# Substitutions in a minibinder against a Treponema esterase

The target is an esterase from Treponema: MALIHAQFYSQSLMRNVPFCAFIPIEKPAQGEDAFKKSAQFQKGLKTLYLLHGLSGCETDWITLTCVRAYAAKKNLALIMPSAENRFYIDGALPNERYGTYVGEELVNASRALFNLSERREDTFIAGLSMGGAGAIRSACLYPETFSAAAGLSSAFLNSVHLAGNNPSFSQKWADSVFGSVENMEQTYKNAAKSLKERTKRELYPRFYLGCGTEDFLIEANRDFHRFLSENGIEHRYEESPGIHDWNFWDAGIKKVIDWLCPDTE

The starting minibinder is: MYYEVDIVLLNLDTGNLTFLTVELEIEDPNVEEVEVEVDDEEGLIFILYIVKGKKYYPQPLKPDAPNVEVISAVPRRKSRR

Predicted complex (target, then binder):
């Protein structure tokens, strides 16, 4: 099992950026020639791009959950970026292309560094809170890349959430990240509508939405679930008892990985 | 055993550096040593295990671009941290 801390130059962010990779190792073949002929080498690994929440970083999923154990059982690679508090959305400046970073550049960079499958069917994205919203939006905008997306306690923010739960969570912050509070409130629905308008239904990603019934985001998740249903966008939606915490997200990501990689494969 | 492999890659077209720190925790007591091999023909970096004097090959690293040079890739056995 290999845990890899990487730093590389990002064109989207115009700086060296960190990410963390988990590369599961099947039983190694004896001899280089035998390995190179193996189906594992030729096919490449299924990959989950796994997004952190607000004030998080590329190591949060590794340090706060058992996700490595869940991924290892499925022979699933994990790619875990750091994207600051920018909600995985392209900002106004040329060094603030966080949506392009996670939806395009990181996928290309990780495939070039590791033996990952380049098939859409083997490429997934998920996250919690800010990262949950980012994962759902990224799959809507890049359906040719991601065949499945999952959001846990996804931060589909609106003006109610700006009422001061986080001292850095302000009108100015929303303007900087989203352009306006109105854009913040609409960006996820607009991404889903864009998917519907430009993508054949057979090519939609599979979607999984999960939220705790005691999470402050529960009503925003119910609203997005209704929106997807009203627009004929198939998805799995689950609620269960839980709050906005890593215990819920650890249990949630295990369910997500089981859903991405069912045993019958 | 615990090994760390620090890898520095140079993109000869852009001059950009990529830094990888590979953490290996090896629970198999039959593993005697970890070695690194670079396959220049295919651009692969193998972090391989030695078991009873035989080489066993896990998943390689596959550096991006046809013009990437491996600057460093030396394993270090680490005390538990």
């Amino acid at each position: 099992m290999a845990l890899i801390h990487a730093q590389f130059y990002s064109q989207s962010l115009m700086r060296n950026v960190p990410f963390c990779a988990f590369i599961p190792i099947e039983k190694p073949a004896q001899g280089e020639d035998a390995f190179k002929k193996s189906a594992q080498f030729q096919k490449g690994l299924k990959t989950l791009y796994l997004l952190h929440g607000l004030s998080g970083c590329e190591t949060d999923w590794i340090t706060l959950t058992c996700v490595r154990a869940y991924a290892a059982k499925k022979n699933l690679a994990l790619i875990m970026p750091s994207a600051e508090n920018r909600f995985y959305i392209d900002g106004a400046l040329p060094n603030e292309r966080y949506g392009t970073y996670v939806g395009e550049e990181l996928v290309n960079a990780s495939r070039a560094l590791f033996n990952l499958s380049e098939r859409r069917e083997d490429t997934f994205i998920a996250g919690l809170s800010m990262g949950g919203a980012g994962a759902i939006r990224s799959a809507c905008l890049y359906p040719e890349t991601f065949s499945a997306a999952a959001g846990l306690s996804s931060a589909f923010l609106n003006s109610v959430h700006l009422a001061g739960n986080n001292p850095s969570f302000s009108q100015k912050w929303a303007d900087s990240v989203f352009g306006s509070v109105e854009n913040m409130e609409q960006t996820y629905k607009n991404a889903a509508k864009s998917l519907k308008e430009r993508t054949k239904r057979e090519l939609y990603p599979r979607f999984y939405l999960g939220c705790g019934t005691e999470d402050f985001l529960i009503e925003a998740n119910r609203d997005f679930h209704r929106f997807l249903s009203e627009n004929g966008i198939e998805h799995r939606y689950e609620e269960s008892p839980g709050i906005h915490d890593w215990n819920f997200w650890d249990a949630g990501i295990k369910k997500v990985i089981d859903w991405l990689c069912p045993d019958t494969e | 055993m615990y090994y760390e492999v620090d890898i520095v890659l140079l993109n000869l077209d852009t001059g950009n550096l990529t830094f990888l720190t590979v953490e290996l925790e090896i629970e198999d007591p039959n593993v005697e040593e970890v070695e690194v091999e670079v396959d220049d023909e295919e651009g692969l970096i193998f972090i391989l295990y030695i078991v009873k004097g035989k080489k066993y090959y896990p998943q390689p690293l596959k550096p991006d671009a046809p013009n990437v040079e491996v600057i460093s890739a030396v394993p270090r056995r680490k005390s538990r941290r």

All structures and binding outcomes here are computed predictions, not experimental measurements.

## Tyr56Phe

Problem: Is Tyr56Phe in the binder good or bad for binding?

Solution: Very bad, by prediction. Tyr56 rests against target Pro28 and Gln30, and with phenylalanine the binder cannot be placed reliably. Only a hydroxyl is removed, so that polar group may matter, although these contacts do not show why. The starting design stays.

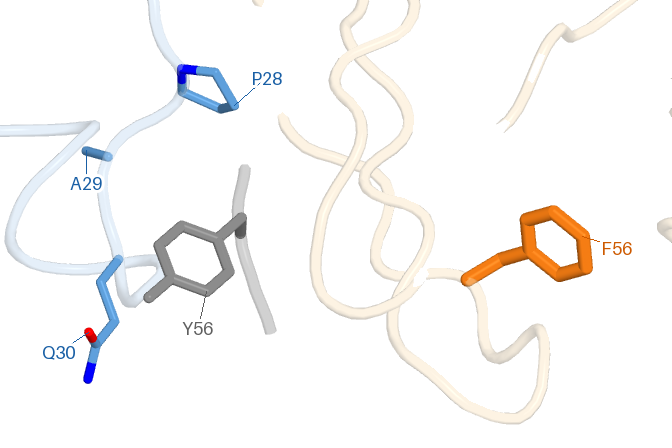
Tyr56Phe overlaid on the earlier pose, with the old side chain gray, the new one orange, and target Pro28, Ala29 and Gln30 blue. Here and below, any dashes link polar atoms that lie close in one sampled model; some don't hold up in repeat predictions, and the text doesn't count them.

## Tyr57Ile

Problem: Does Tyr57Ile make a stronger binder, a weaker one, or no change?

Solution: A far weaker predicted binder. Tyr57, in a loop, forms a backbone hydrogen bond with target Ala29 and lies against Gly31 and Glu32. The variant has no dependable pose, so the cause remains unclear. We keep the starting design.

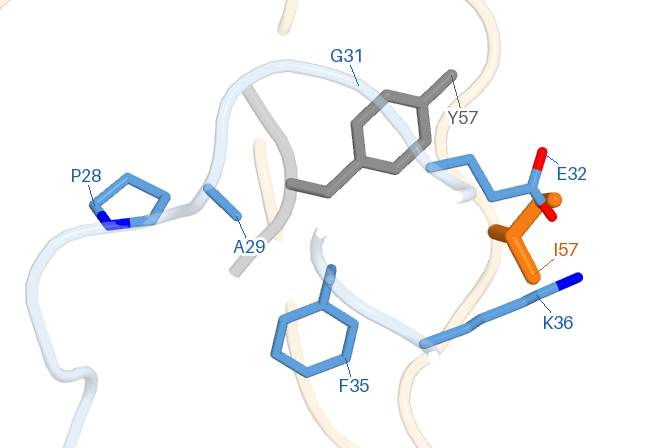
Tyr57Ile overlaid on the earlier pose, near target Ala29, Gly31 and Glu32.

## Pro60Met

Problem: Is the Pro60Met variant likely to gain or lose affinity?

Solution: It is predicted to gain. Pro60, in strand 6, meets target Phe35 and Phe41. Methionine keeps both and reaches Asn115, suggesting that a longer, flexible side chain fills this aromatic patch better. Binder Gln59 also picks up target Ile23, while binder Leu24 leaves target Ala2. This becomes the best design so far.

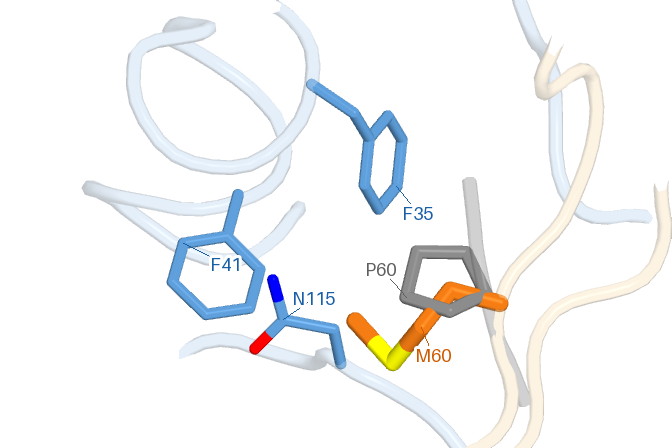
Pro60Met beside target Phe35, Phe41 and Asn115.

## Leu20Tyr

Problem: What is the binding outcome of Leu20Tyr?

Solution: A large predicted reduction. Leu20, in strand 2, nestles among target Ile4, Ala6 and Leu113. Tyrosine loses Ile4, and binder Thr18 loses target Leu113, despite new contacts for binder Leu17 and Phe19. The rigid, polar-tipped ring probably fits this aliphatic surface poorly. Leucine stays.

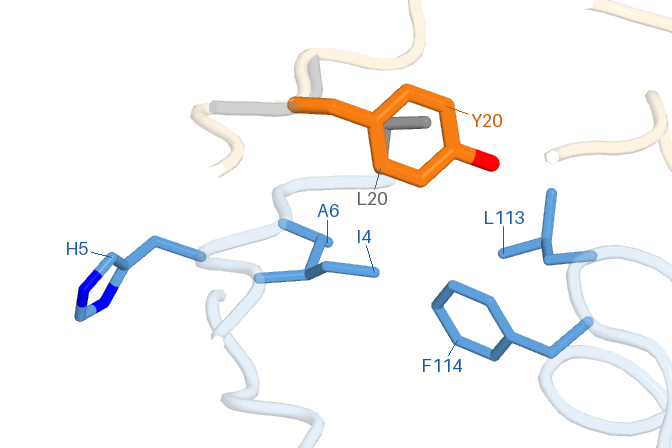
Leu20Tyr among target Ile4, Ala6 and Leu113.

## Asn16Tyr

Problem: Is Asn16Tyr good or bad for binding?

Solution: Neither, by prediction. At this strand 2 position, both asparagine and tyrosine lean on target Tyr9. The larger ring finds no additional partner, which may be why it brings no benefit. The binder keeps Asn16.

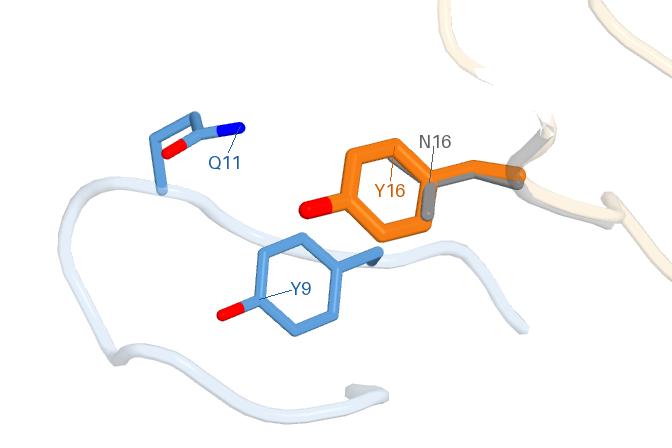
Asn16Tyr near target Tyr9 and Gln11.

## Phe46Arg

Problem: Where does Phe46Arg belong: stronger binder, weaker binder, or no change?

Solution: No real change is predicted. Phe46, in strand 4, contacts target Glu32 and Phe35. Arginine adds a salt bridge to Glu32, but gives up Phe35 and brings positive charge near target Lys36. The gain and the costs plausibly cancel, and Phe46 remains.

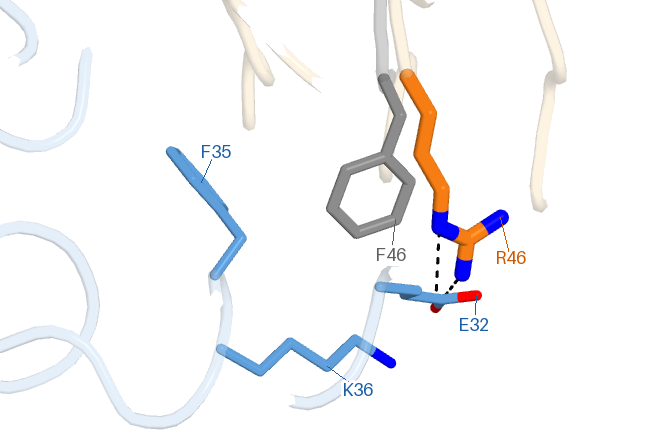
Phe46Arg with target Glu32, Phe35 and Lys36.

## Asp64Pro

Problem: Should we expect Asp64Pro to gain or lose affinity?

Solution: A gain is expected. Asp64, in a loop, shares a backbone hydrogen bond with target Ala112. Proline gives that up and settles against target Leu113. Binder Lys62 gains a hydrogen bond to the backbone of target Arg111, and binder Leu17 and Phe19 gain contacts with target Asn16 and Gln7, respectively. Proline may help by stiffening the loop and offering nonpolar surface. It joins Met60 in the best design so far.

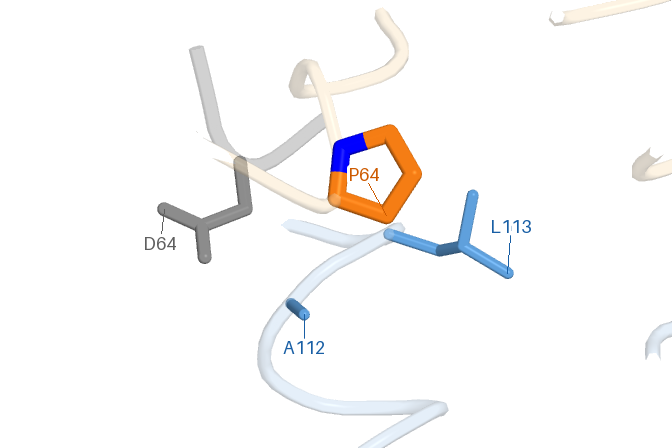
Asp64Pro beside target Ala112 and Leu113.

## Gln59Leu and Pro63Leu

Problem: What happens to binding with Gln59Leu and Pro63Leu together?

Solution: A predicted improvement. Gln59, in strand 6, touches target Ala2, Ile4 and Ile23; leucine retains Ala2 and Ile23. Loop position 63 only grazes target Ala112 with either residue. Binder Glu25 gains a backbone hydrogen bond with target Met1, while binder Pro58 and Pro64 reach target Ile25 and Ala112, respectively. Leucine seems suited to the nonpolar surroundings of position 59, but we cannot credit either substitution alone. Both are carried forward.

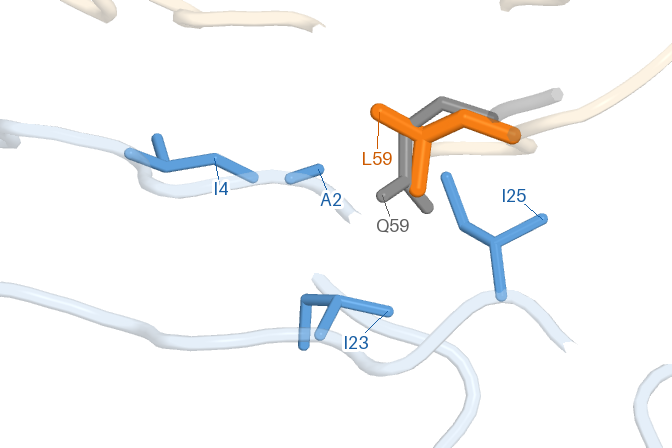
Gln59Leu among target Ala2, Ile4, Ile23 and Ile25.

## Leu17Phe and Leu63Val

Problem: Are Leu17Phe and Leu63Val together good or bad for binding?

Solution: Neither, as modelled. Binder position 17, in strand 2, keeps its backbone hydrogen bond to target Asn16, and position 63 still just brushes target Ala112. Binder Thr18 gains target Phe8, while binder Tyr56 loses a hydrogen bond to target Gln30. Neither altered side chain appears to do much at the interface, and the pair is set aside.

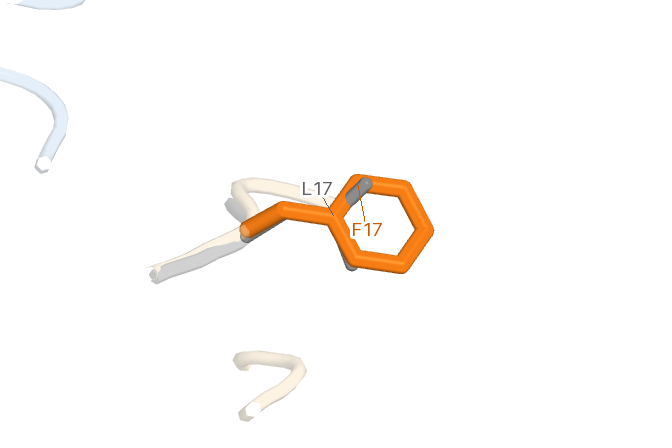
Leu17Phe, with no target residue close enough to draw.

## Glu42Asp

Problem: Does Glu42Asp give a stronger binder, a weaker one, or no change?

Solution: Essentially no predicted change. Glu42, in a loop, forms a salt bridge with target Lys36, which the shorter aspartate scarcely reaches. The bridge may be worth little, as is common when water competes for the charges. We keep Glu42.

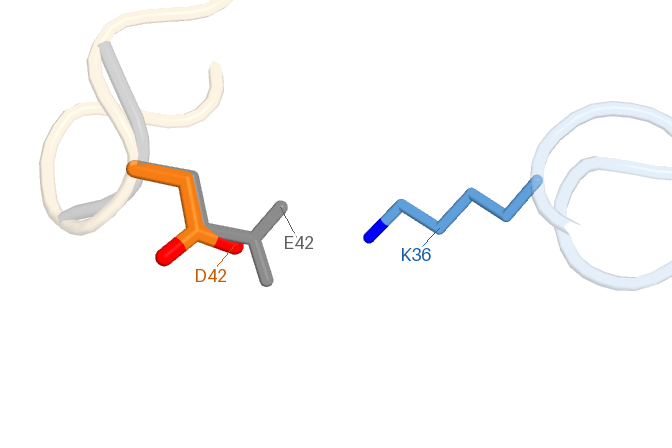
Glu42Asp near target Lys36.

## Leu9Val and Pro64Val

Problem: Is a variant with Leu9Val and Pro64Val likely to gain or lose affinity?

Solution: It is predicted to lose. Leu9, in strand 1, skims target Leu113, whereas Val9 has no lasting target contact. Val64 keeps target Ala112 but loses Leu113. Among mixed shifts elsewhere, binder Lys62 also stops resting against Leu113. Poorer coverage of that target leucine could explain the result, although the two substitutions cannot be separated. Neither is kept.

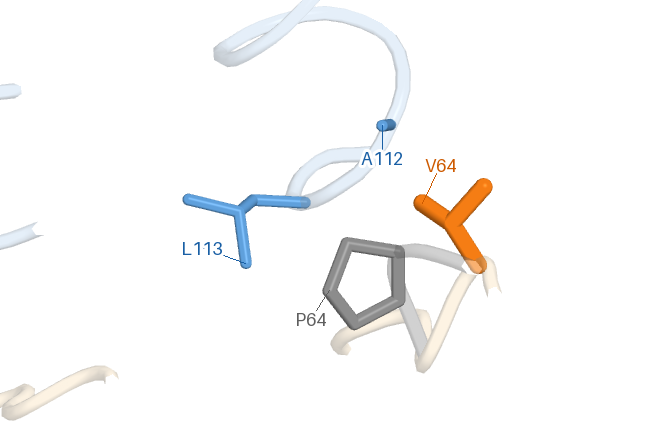
Pro64Val beside target Ala112 and Leu113.

## Phe46Tyr

Problem: What is the binding outcome of Phe46Tyr?

Solution: No meaningful shift is predicted. Both rings lie against target Glu32 and Phe35. The added hydroxyl is apparently tolerated without finding a hydrogen bond to the target. Phe46 stays.

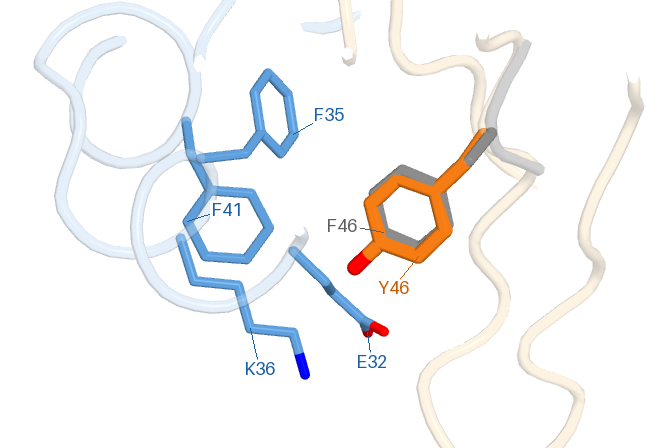
Phe46Tyr with target Glu32, Phe35, Lys36 and Phe41.

## Pro58Asn

Problem: Is Pro58Asn good or bad for binding?

Solution: Neither, by prediction. Pro58, in a loop, touches target Ile25 and Pro28, while asparagine holds only Ile25. Binder Leu24 and Leu59 gain contacts as binder Glu25, Phe46 and Tyr56 lose some, so the changes may offset one another. Pro58 is retained.

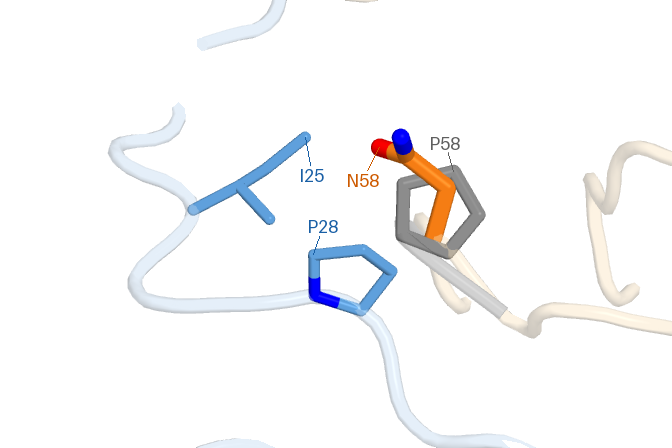
Pro58Asn beside target Ile25 and Pro28.

## Tyr57Val

Problem: How should we sort Tyr57Val: stronger binder, weaker binder, or no change?

Solution: No appreciable change is predicted. Valine preserves the backbone hydrogen bond with target Ala29 and the contacts with Gly31, Glu32 and Phe35, so a ring is evidently not essential here. The similar isoleucine fares far worse, but in the starting design. Either its extra carbon or the different background could be responsible, and the contacts do not settle which. Tyr57 stays.

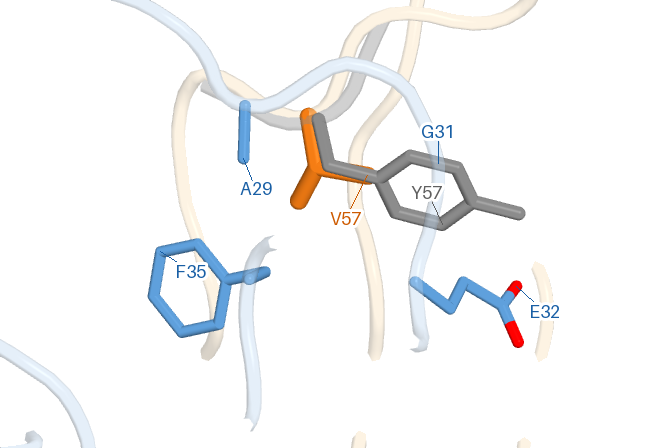
Tyr57Val with target Ala29, Gly31, Glu32 and Phe35.

## Glu33Gly

Problem: Is Glu33Gly likely to gain or lose affinity?

Solution: Likely neither; predicted affinity holds. Binder position 33, in strand 3, makes no persistent target contact as either residue, so removing the side chain probably costs the interface little. The substitution is not carried forward.

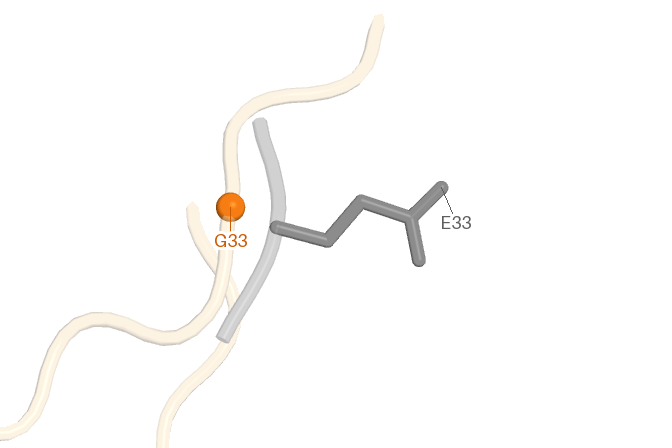
Glu33Gly, with no target residue near enough to show.

## The resulting design

The best design overall carries Gln59Leu, Pro60Met, Pro63Leu and Asp64Pro, and is predicted to bind far better than the start, with a confidently modelled interface.

Its sequence is: MYYEVDIVLLNLDTGNLTFLTVELEIEDPNVEEVEVEVDDEEGLIFILYIVKGKKYYPLMLKLPAPNVEVISAVPRRKSRR

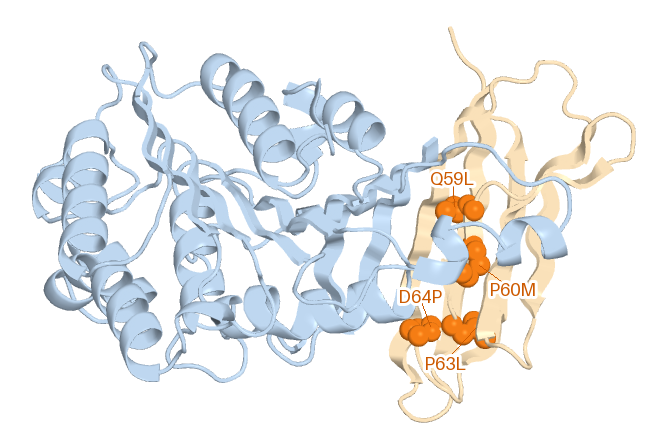
The whole final complex, with the target pale blue, the binder pale orange, and side chains that differ from the start as orange spheres.

## What this target wants from a binder

The predictions favor backbone pairing supported by well-fitted nonpolar side chains. Binder Phe19, Thr21, Glu23 and Glu25 pair with the backbone of target Gln7, His5, Leu3 and Met1. On the same binder strand, position 20 prefers leucine to tyrosine against target Ile4 and Ala6.

Methionine is favored over proline at binder position 60, facing target Phe35 and Phe41, and proline over aspartate at 64, beside target Ala112 and Leu113. Binder Leu61 and Lys62 extend this contact to target Phe114. Binder Leu59 and Leu63 are supported only as a pair.

Along the target loop from Pro28 to Gly31, the predictions favor keeping binder Tyr56 with its hydroxyl. Position 57 takes tyrosine, or valine in the improved design.

The substitutions to avoid, in the backgrounds tested, are Tyr56Phe, Tyr57Ile, Leu20Tyr and the combination of Leu9Val with Pro64Val. Adding a salt bridge to target Glu32 or removing one to Lys36 makes little predicted difference, so nonpolar fit appears the more promising route.